Biochemist: An arginine juts from a strand in the middle of this site. The target is the Gnk2-homologous domain of Arabidopsis thaliana cysteine-rich repeat secretory protein 8, and the binder is an antibody Fv, numbered sequentially along each chain.

The target sequence: SLATFPTSLFSSFQQTLSNKVEQLIILIASKSSLSASTPYYVKDISRVNELEGSYTLDTVVQCSPDLDPANCGVCLRLVVKGLSGCCTNARFAQFYLSKCFLKYDTTGL

The starting Fv: VH: QVQLVQSGAEVKKPGASVKVSCKAFGYTLTDHDMHWVRQAPGQGLEWVGWINPERDYAKYAQKFQGRVTMTRDTSISTAYMELSRLRSDDTAVYYCARGSEETKLDLIAVWGQGTMVTVSS VL: DIQMTQSPSSVSASVGDRVTIACRASQDINGLLNWYQQRPGKAPQLLIYAAKKLLSGVPSRFSGSGSGTDFTLTINSLQPEDFATYYCQQSYEFPYTFGGGTKLEIK

Backbone model:
């Protein structure tokens, strides 16, 4: 039911998403990315360019407000690590742990 | 055919703002991302930022963060770049550009003619 | 940010010569390296994308090569219209950074 990545893009996508989440963890650690009403919520839209094609990557991460920035990073890294355990090559997905989540969507073929 | 036509040259004083327009012809503005690149006189090319006109979402090079805003008005097929708190070292030709239709890659391929912005006291 | 280093900064050459221009990225850019030509007073023009692919309409005397971090533009049998400044540029990640340029001058 969900659209899937072409085989040639799937392995690079997993690395791309991991790198994006690391960038967002860094933003969370800086106070400039946080709001008083939605602490640890970060949204990003990026253009991903690969030899096999390019696409728009829409990424949302959030941690529970009771985590400190370091533990928010640990939680988000666990979500990303679970990508291989998820066993999907979907172009849209949501991944939840008890204290954080990751949502992504890819568009633009 | 496909063409990007930019607004005319501007002369500004330090501290002012400038808004450069880029009108798209021959294609639907939201079908292609747009890049802005500048070139100071006698100098190289410097990427300023990017806008996804479908999502109305932009990203900027760090040195411009907080001073640049990229927008678009799809009803008149026009993208804009506004640079505030101008300094003399912002003197440059500013280009808008989009990708090529011959590839799926994101490229800086079809360029506007450039807009000279001069900042002097 | 990914730094792009071009060498040489300038080259003097004659019509008919073969010229090579080098570009080095500060990290692997997955072959997403583009080459531009800029004539004085004009906007840059894309010549080569994805390190090796010629854009439609670009003369076959232009070629690109390289992978990883090291890339080369080659112009075989220079023509008078080739005397211009050449820039490499990575499109692997934002900001899409350019090399410092190589000015190709008539000898």
């Amino acid at each position: 039911s969900l659209a899937t990545f072409p085989t040639s893009l799937f392995s690079s996508f997993q690395q791309t998403l991991s790198n994006k989440v690391e960038q967002l963890i860094i933003l969370i650690a800086s106070k400039s990315s946080l709001s008083a009403s939605t602490p640890y919520y970060v949204k990003d839209i990026s253009r991903v360019n690969e030899l096999e094609g390019s696409y728009t990557l829409d990424t949302v991460v959030q941690c529970s407000p009771d985590l400190d920035p370091a533990n928010c990073g640990v939680c988000l890294r666990l979500v990303v690590k679970g990508l291989s355990g998820c066993c999907t090559n979907a172009r849209f997905a949501q991944f939840y742990l008890s204290k954080c989540f990751l949502k992504y969507d890819t568009t633009g073929l | 055919q496909v063409q990007l036509v930019q607004s005319g040259a501007e002369v500004k004083k330090p501290g002012a703002s400038v808004k450069v327009s880029c009108k798209a012809f021959g294609y639907t503005l939201t079908d292609h991302d747009m890049h802005w690149v500048r070139q100071a006189p006698g100098q190289g090319l410097e990427w300023v930022g990017w806008i996804n006109p479908e999502r109305d979402y932009a990203k900027y090079a760090q040195k411009f963060q907080g001073r640049v805003t990229m927008t678009r008005d799809t009803s008149i097929s026009t993208a804009y770049m506004e640079l505030s708190r101008l300094r003399s070292d912002d003197t440059a030709v500013y280009y808008c550009a989009r990708g090529s239709e011959e590839t799926k890659l994101d490229l800086i391929a079809v360029w506007g003619q450039g807009t000279m912005v001069t900042v002097s006291s | 940010d990914i730094q792009m280093t071009q060498s040489p900064s300038s080259v003097s050459a004659s019509v008919g010569d073969r010229v090579t221009i080098a570009c080095r990225a500060s990290q692997d850019i997955n072959g997403l390296l583009n080459w531009y030509q800029q004539r004085p007073g004009k906007a840059p023009q894309l010549l080569i994308y994805a390190a090796k692919k010629l854009l439609s309409g670009v003369p076959s005397r232009f070629s690109g090569s390289g992978s990883g971090t090291d890339f080369t533009l080659t112009i075989n049998s220079l023509q008078p219209e080739d005397f211009a400044t050449y820039y490499c540029q990575q499109s692997y990640e934002f900001p899409y950074t350019f090399g410092g340029g190589t000015k190709l001058e008539i000898k």

Structural biologist: That arginine is R47. The structures and binding outcomes here are all predictions, with no measurements behind them. R47 forms a salt bridge with heavy D33 and rests against heavy W50 and D106. Nearby, target I45 meets heavy R55 and Y57, while target N49, E50 and L51 face the light chain and the heavy CDR3 loop.

Biochemist: Is the light N30F variant a gain, a loss or neutral for binding?

Structural biologist: Neutral, as predicted, so the start remains the running best. This CDR1 asparagine hydrogen-bonds to target E50. Phenylalanine gives up that bond and only grazes target L51.

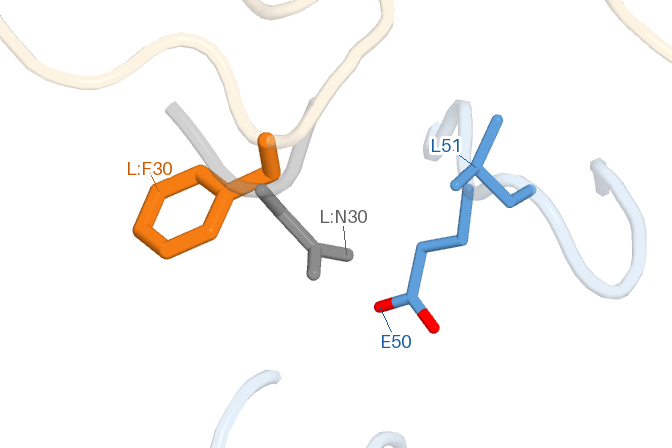
Light N30F beside target E50 and L51, with the old side chain gray, the new one orange and target residues blue. These views use one predicted model apiece and draw its polar contacts as dashes; the text follows the consensus of the predictions, so the two can differ.

Biochemist: Do heavy L105F, light G31V and light L32T together make a weaker binder?

Structural biologist: Yes, weaker in the prediction, so they are dropped. Heavy F105 extends its packing from target L51 to N49 and E50, and light V31 settles against L51. But light L32 covers all three, whereas threonine scarcely reaches N49. No single change can be blamed.

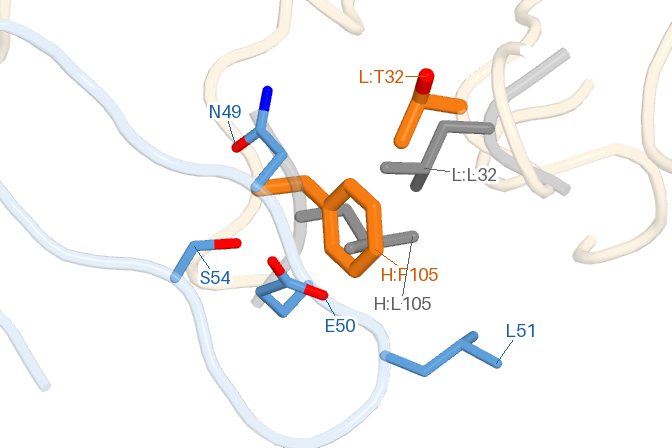
Heavy L105F and light L32T with target N49, E50, L51 and S54.

Biochemist: How does binding shift, if at all, with heavy K104S?

Structural biologist: Predicted binding shifts far downward, so lysine stays. This CDR3 residue bonds to target S54 through its backbone, and with serine the antibody cannot be placed reliably. Serine has the same backbone groups, so the contact doesn't explain the loss. Perhaps lysine supports the loop's shape or supplies useful charge.

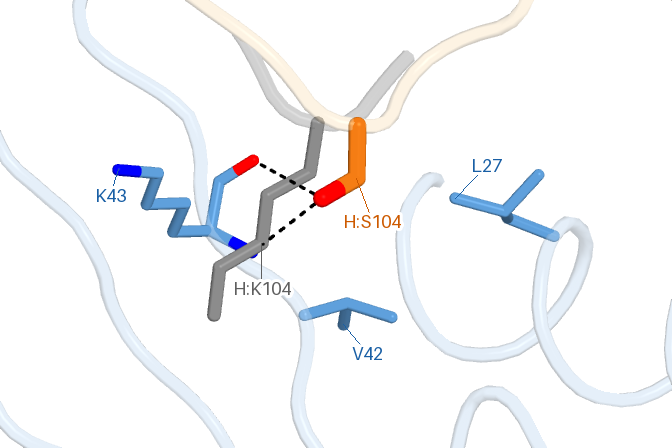
Heavy K104S, with the old binder laid onto the new pose, near target L27, V42 and K43.

Biochemist: How would you label heavy G99P?

Structural biologist: Neutral by computation, and it is not kept. Neither residue holds a steady contact with the target. Elsewhere, heavy R55 gains a hydrogen bond to target T107 and heavy W50 slips off R47. The base of CDR3 apparently tolerates proline's restricted backbone.

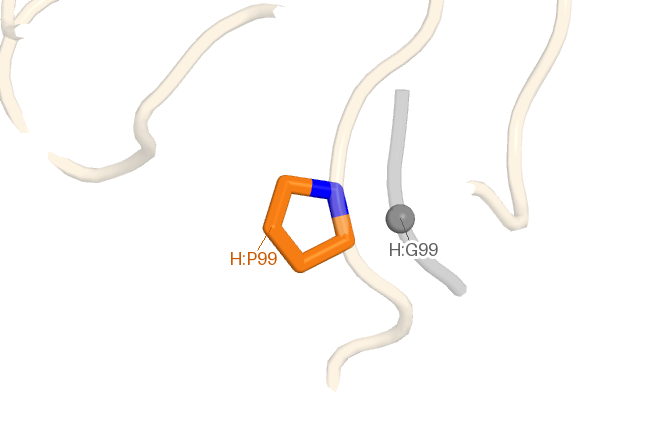
Heavy G99P, with no target residue close enough to draw.

Biochemist: Does heavy K59L weaken binding?

Structural biologist: No, predicted binding is about unchanged, and lysine stays. It forms a salt bridge with target D44 and hydrogen bonds to S46 and the I45 backbone, while leucine merely brushes I45. However, lysine also sits near target K20, so relief from that repulsion may offset the lost bonds.

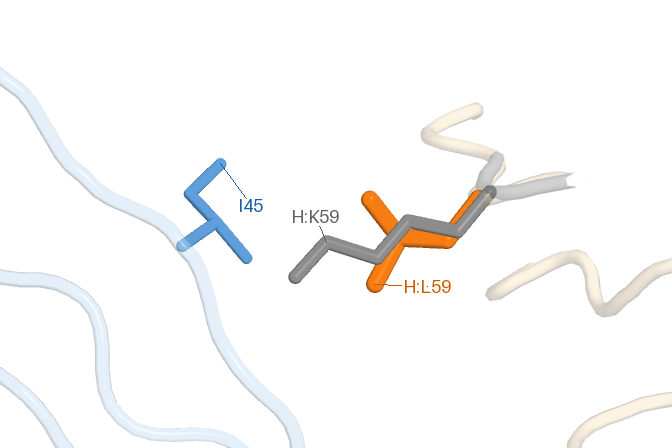
Heavy K59L near target I45, with the old binder laid onto the new pose.

Biochemist: Which way, if any, does light N30K move binding?

Structural biologist: Upward in the prediction, making this the running best. Like phenylalanine, lysine loses the hydrogen bond to target E50 and just skims L51. What sets it apart is charge, so I infer an attraction to E50 even without a salt bridge. Heavy D106 also gains packing against target N49.

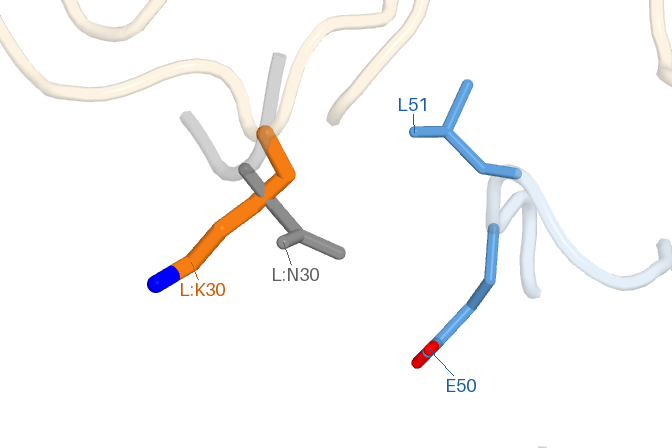
Light N30K with target E50 and L51.

Biochemist: Gain, loss or neutral for heavy N52L?

Structural biologist: Predicted neutral, so it is set aside. The CDR2 asparagine grazes target T56, and leucine adds only glancing contact with I45 and R47. Heavy K104 gains a bond between its backbone and that of target S54, while heavy D106 loses its packing on N49.

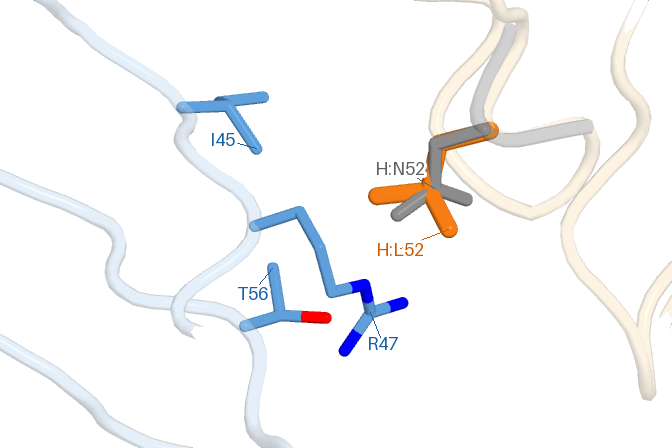
Heavy N52L with target I45, R47 and T56.

Biochemist: Is the light Y92L variant a weaker binder?

Structural biologist: Yes, it is predicted weaker, so tyrosine stays. Both residues hardly reach target N49. Across the interface, heavy W50 moves from target R47 to I45 and heavy K59 loses two hydrogen bonds. Similar losses occur in neutral variants, so the contacts leave the cause unclear.

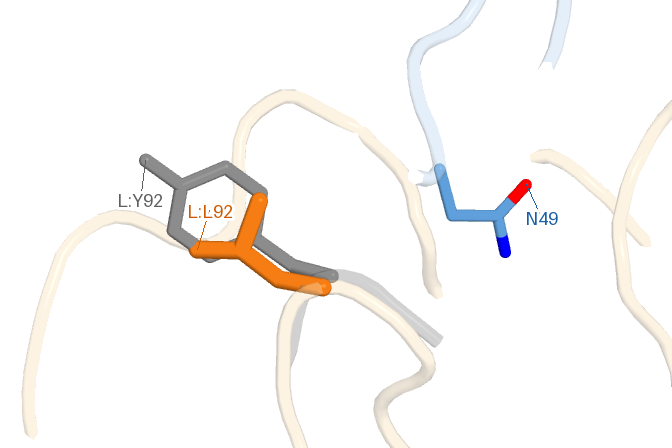
Light Y92L beside target N49.

Biochemist: How does binding respond to heavy N52L, light K30R and light Y92L together?

Structural biologist: It doesn't shift appreciably in the prediction, and the running best stands. Light R30 makes the salt bridge to target E50 that lysine lacks, while both leucines touch the target only lightly. Since light Y92L alone is a loss, the other two changes may be compensating.

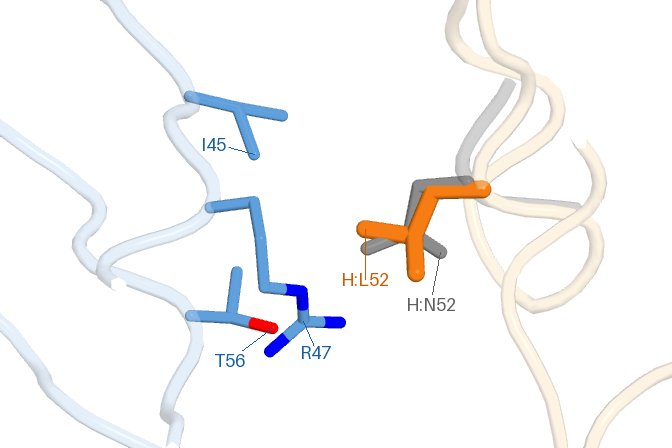
Heavy N52L in the combined variant, with target I45, R47 and T56.

Biochemist: What label does heavy N52D get?

Structural biologist: A predicted loss, so it is dropped. Aspartate keeps the faint contact with target T56 and brushes I45, while heavy R55 picks up contacts with target T56 and T107. Asparagine and leucine fare alike here, which suggests the charge is the trouble, perhaps because it is costly to strip of water.

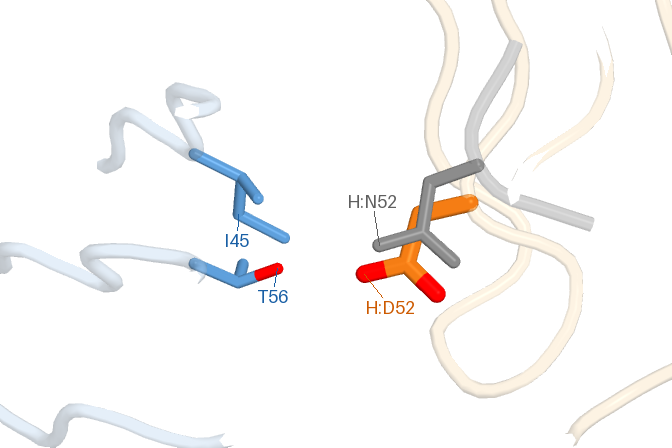
Heavy N52D with target I45 and T56.

Biochemist: Does heavy L105M make the binder weaker?

Structural biologist: No, modelled binding is about the same, and leucine stays. Both side chains lie against target L51. Methionine is a flexible hydrophobic residue of similar size, so it plausibly does the same job.

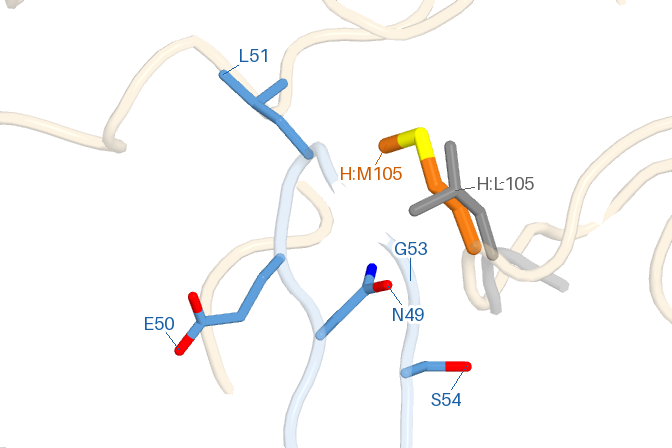
Heavy L105M with target N49, E50, L51, G53 and S54.

Biochemist: Can you tell me whether binding shifts with light S91D?

Structural biologist: Probably downward, though the prediction leaves doubt, and serine stays. The backbone hydrogen bond to target N49 survives, but heavy L105 loses its packing on L51 and heavy D106 its packing on N49. A carboxylate here may unsettle the neighboring heavy CDR3 loop.

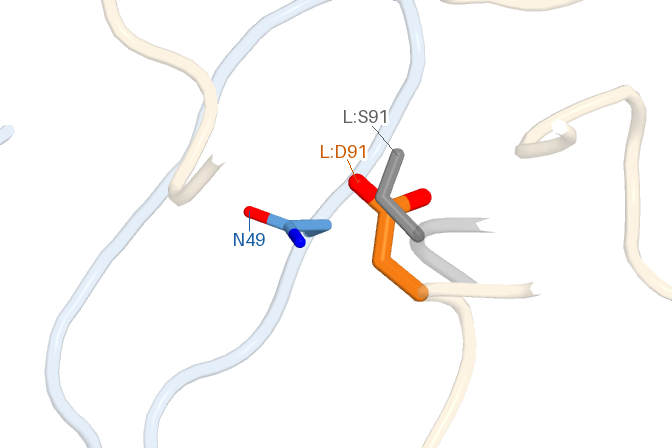
Light S91D beside target N49.

Biochemist: Would you call heavy Y57I a gain, a loss or neutral?

Structural biologist: A large predicted loss, so tyrosine stays. Isoleucine still rests on target I45, but heavy R55 comes off that residue and heavy K59 loses its bond to the I45 backbone. Each of those losses is tolerated in other variants. My inference is that the broad, flat ring offers a fit that a branched side chain cannot.

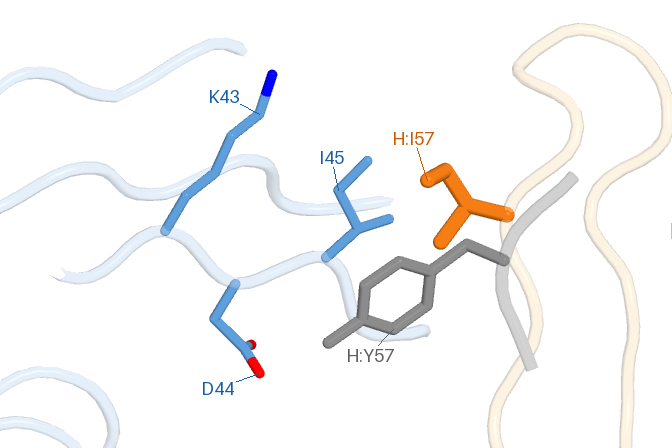
Heavy Y57I with target K43, D44 and I45.

Biochemist: Does combining heavy N52L, heavy G99P and light K30R weaken binding?

Structural biologist: No, it is predicted stronger, and all three enter the running best. Light R30 forms a salt bridge with target E50 and a hydrogen bond to Q15 on a helix, its guanidinium group serving two partners. Heavy L52 skims target I45, R47 and T56, and heavy P99 has no steady contact but may stiffen its loop. Each heavy change is neutral alone and the arginine never appears alone, so the credit belongs to the set.

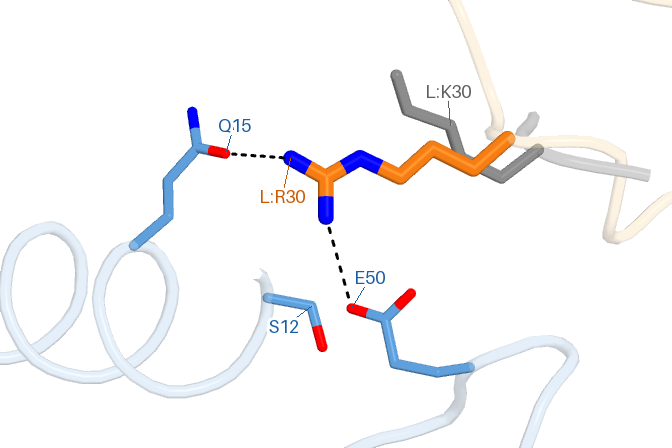
Light K30R with target S12, Q15 and E50.

Biochemist: What does light L32D do to binding, if anything?

Structural biologist: Predicted binding falls steeply, so leucine stays. It lies across target N49, E50 and L51, whereas aspartate only grazes N49. The change also puts a negative charge near E50, where repulsion is likely.

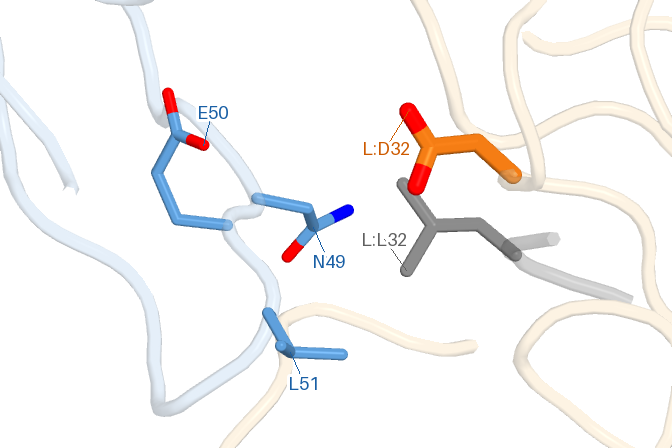
Light L32D with target N49, E50 and L51.

Biochemist: And light L32N: gain, loss or neutral?

Structural biologist: Neutral as modelled, and it is not kept. Asparagine gives up the same packing, and light R30 trades its salt bridge with target E50 for a hydrogen bond to S12. Asparagine and aspartate are nearly the same shape, so charge, more than lost packing, seems to explain the aspartate result.

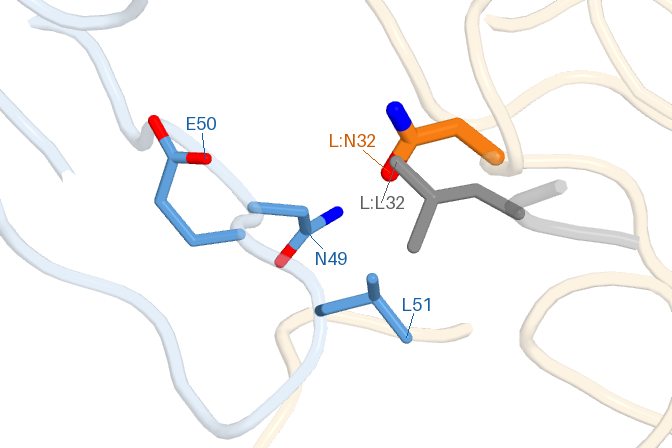
Light L32N with target N49, E50 and L51.

Biochemist: Is binding weaker with light S91N?

Structural biologist: Yes, slightly, by prediction, so serine stays. The backbone bond to target N49 persists and light Y96 adds another, but heavy W50 leaves R47 and heavy R55 leaves I45. With aspartate also probably unfavorable, this position may prefer a small side chain.

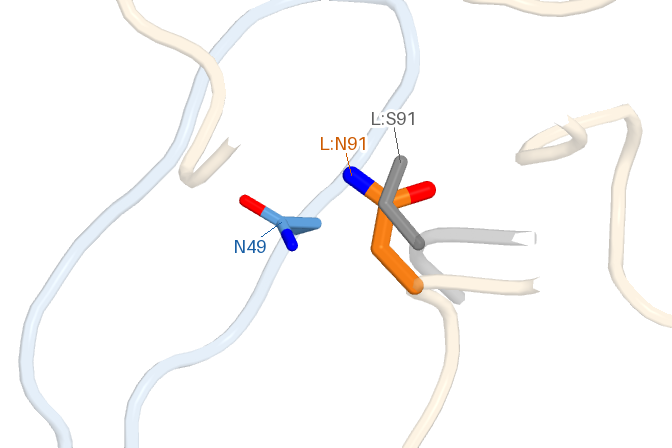
Light S91N beside target N49.

Biochemist: How does binding shift, if at all, with heavy A58P?

Structural biologist: Slightly upward in the prediction, so it joins the running best. Neither residue steadily contacts the target, but neighboring heavy Y57 gains a hydrogen bond to the I45 backbone. Heavy L105 moves from target L51 to N49, light Y96 bonds to N49, and light L32 releases E50 and L51. Those new contacts also appear in losing variants, so they don't settle the cause. Proline may help hold CDR2 in shape.

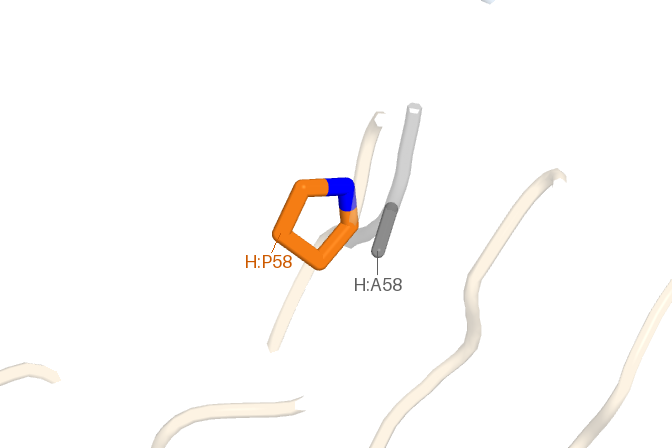
Heavy A58P, with no target residue close enough to draw.

Biochemist: Which design comes out best overall?

Structural biologist: The one carrying heavy N52L, A58P and G99P with light N30R. It is predicted to bind far better than the start, with moderate confidence in the modelled interface.

Its sequence: VH: QVQLVQSGAEVKKPGASVKVSCKAFGYTLTDHDMHWVRQAPGQGLEWVGWILPERDYPKYAQKFQGRVTMTRDTSISTAYMELSRLRSDDTAVYYCARPSEETKLDLIAVWGQGTMVTVSS VL: DIQMTQSPSSVSASVGDRVTIACRASQDIRGLLNWYQQRPGKAPQLLIYAAKKLLSGVPSRFSGSGSGTDFTLTINSLQPEDFATYYCQQSYEFPYTFGGGTKLEIK

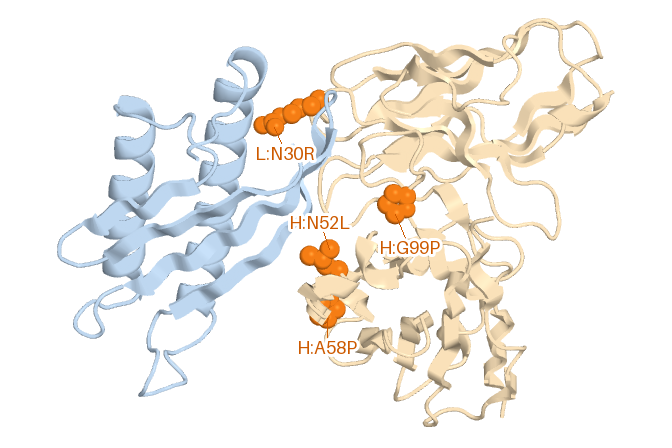
The whole final complex, with the target pale blue, the binder pale orange and side chains that differ from the start as orange spheres.

Biochemist: So what does this target want from a binder?

Structural biologist: The predictions favor an interface built around target R47, I45 and N49. Heavy D33, W50 and D106 surround R47, and heavy R55 pairs with target D58, though no variant tests those four. At I45 they favor tyrosine at heavy 57. Around N49 they favor a small serine at light 91, tyrosine at light 92 and a medium hydrophobic residue at heavy 105. Near target E50 they favor a long, positive side chain at light 30. Heavy 104 is best left as lysine, while proline helps slightly at heavy 58 and is tolerated at heavy 99.

They disfavor isoleucine at heavy 57, serine at heavy 104 and added negative charge, most sharply at light 32, but also at heavy 52 and probably light 91.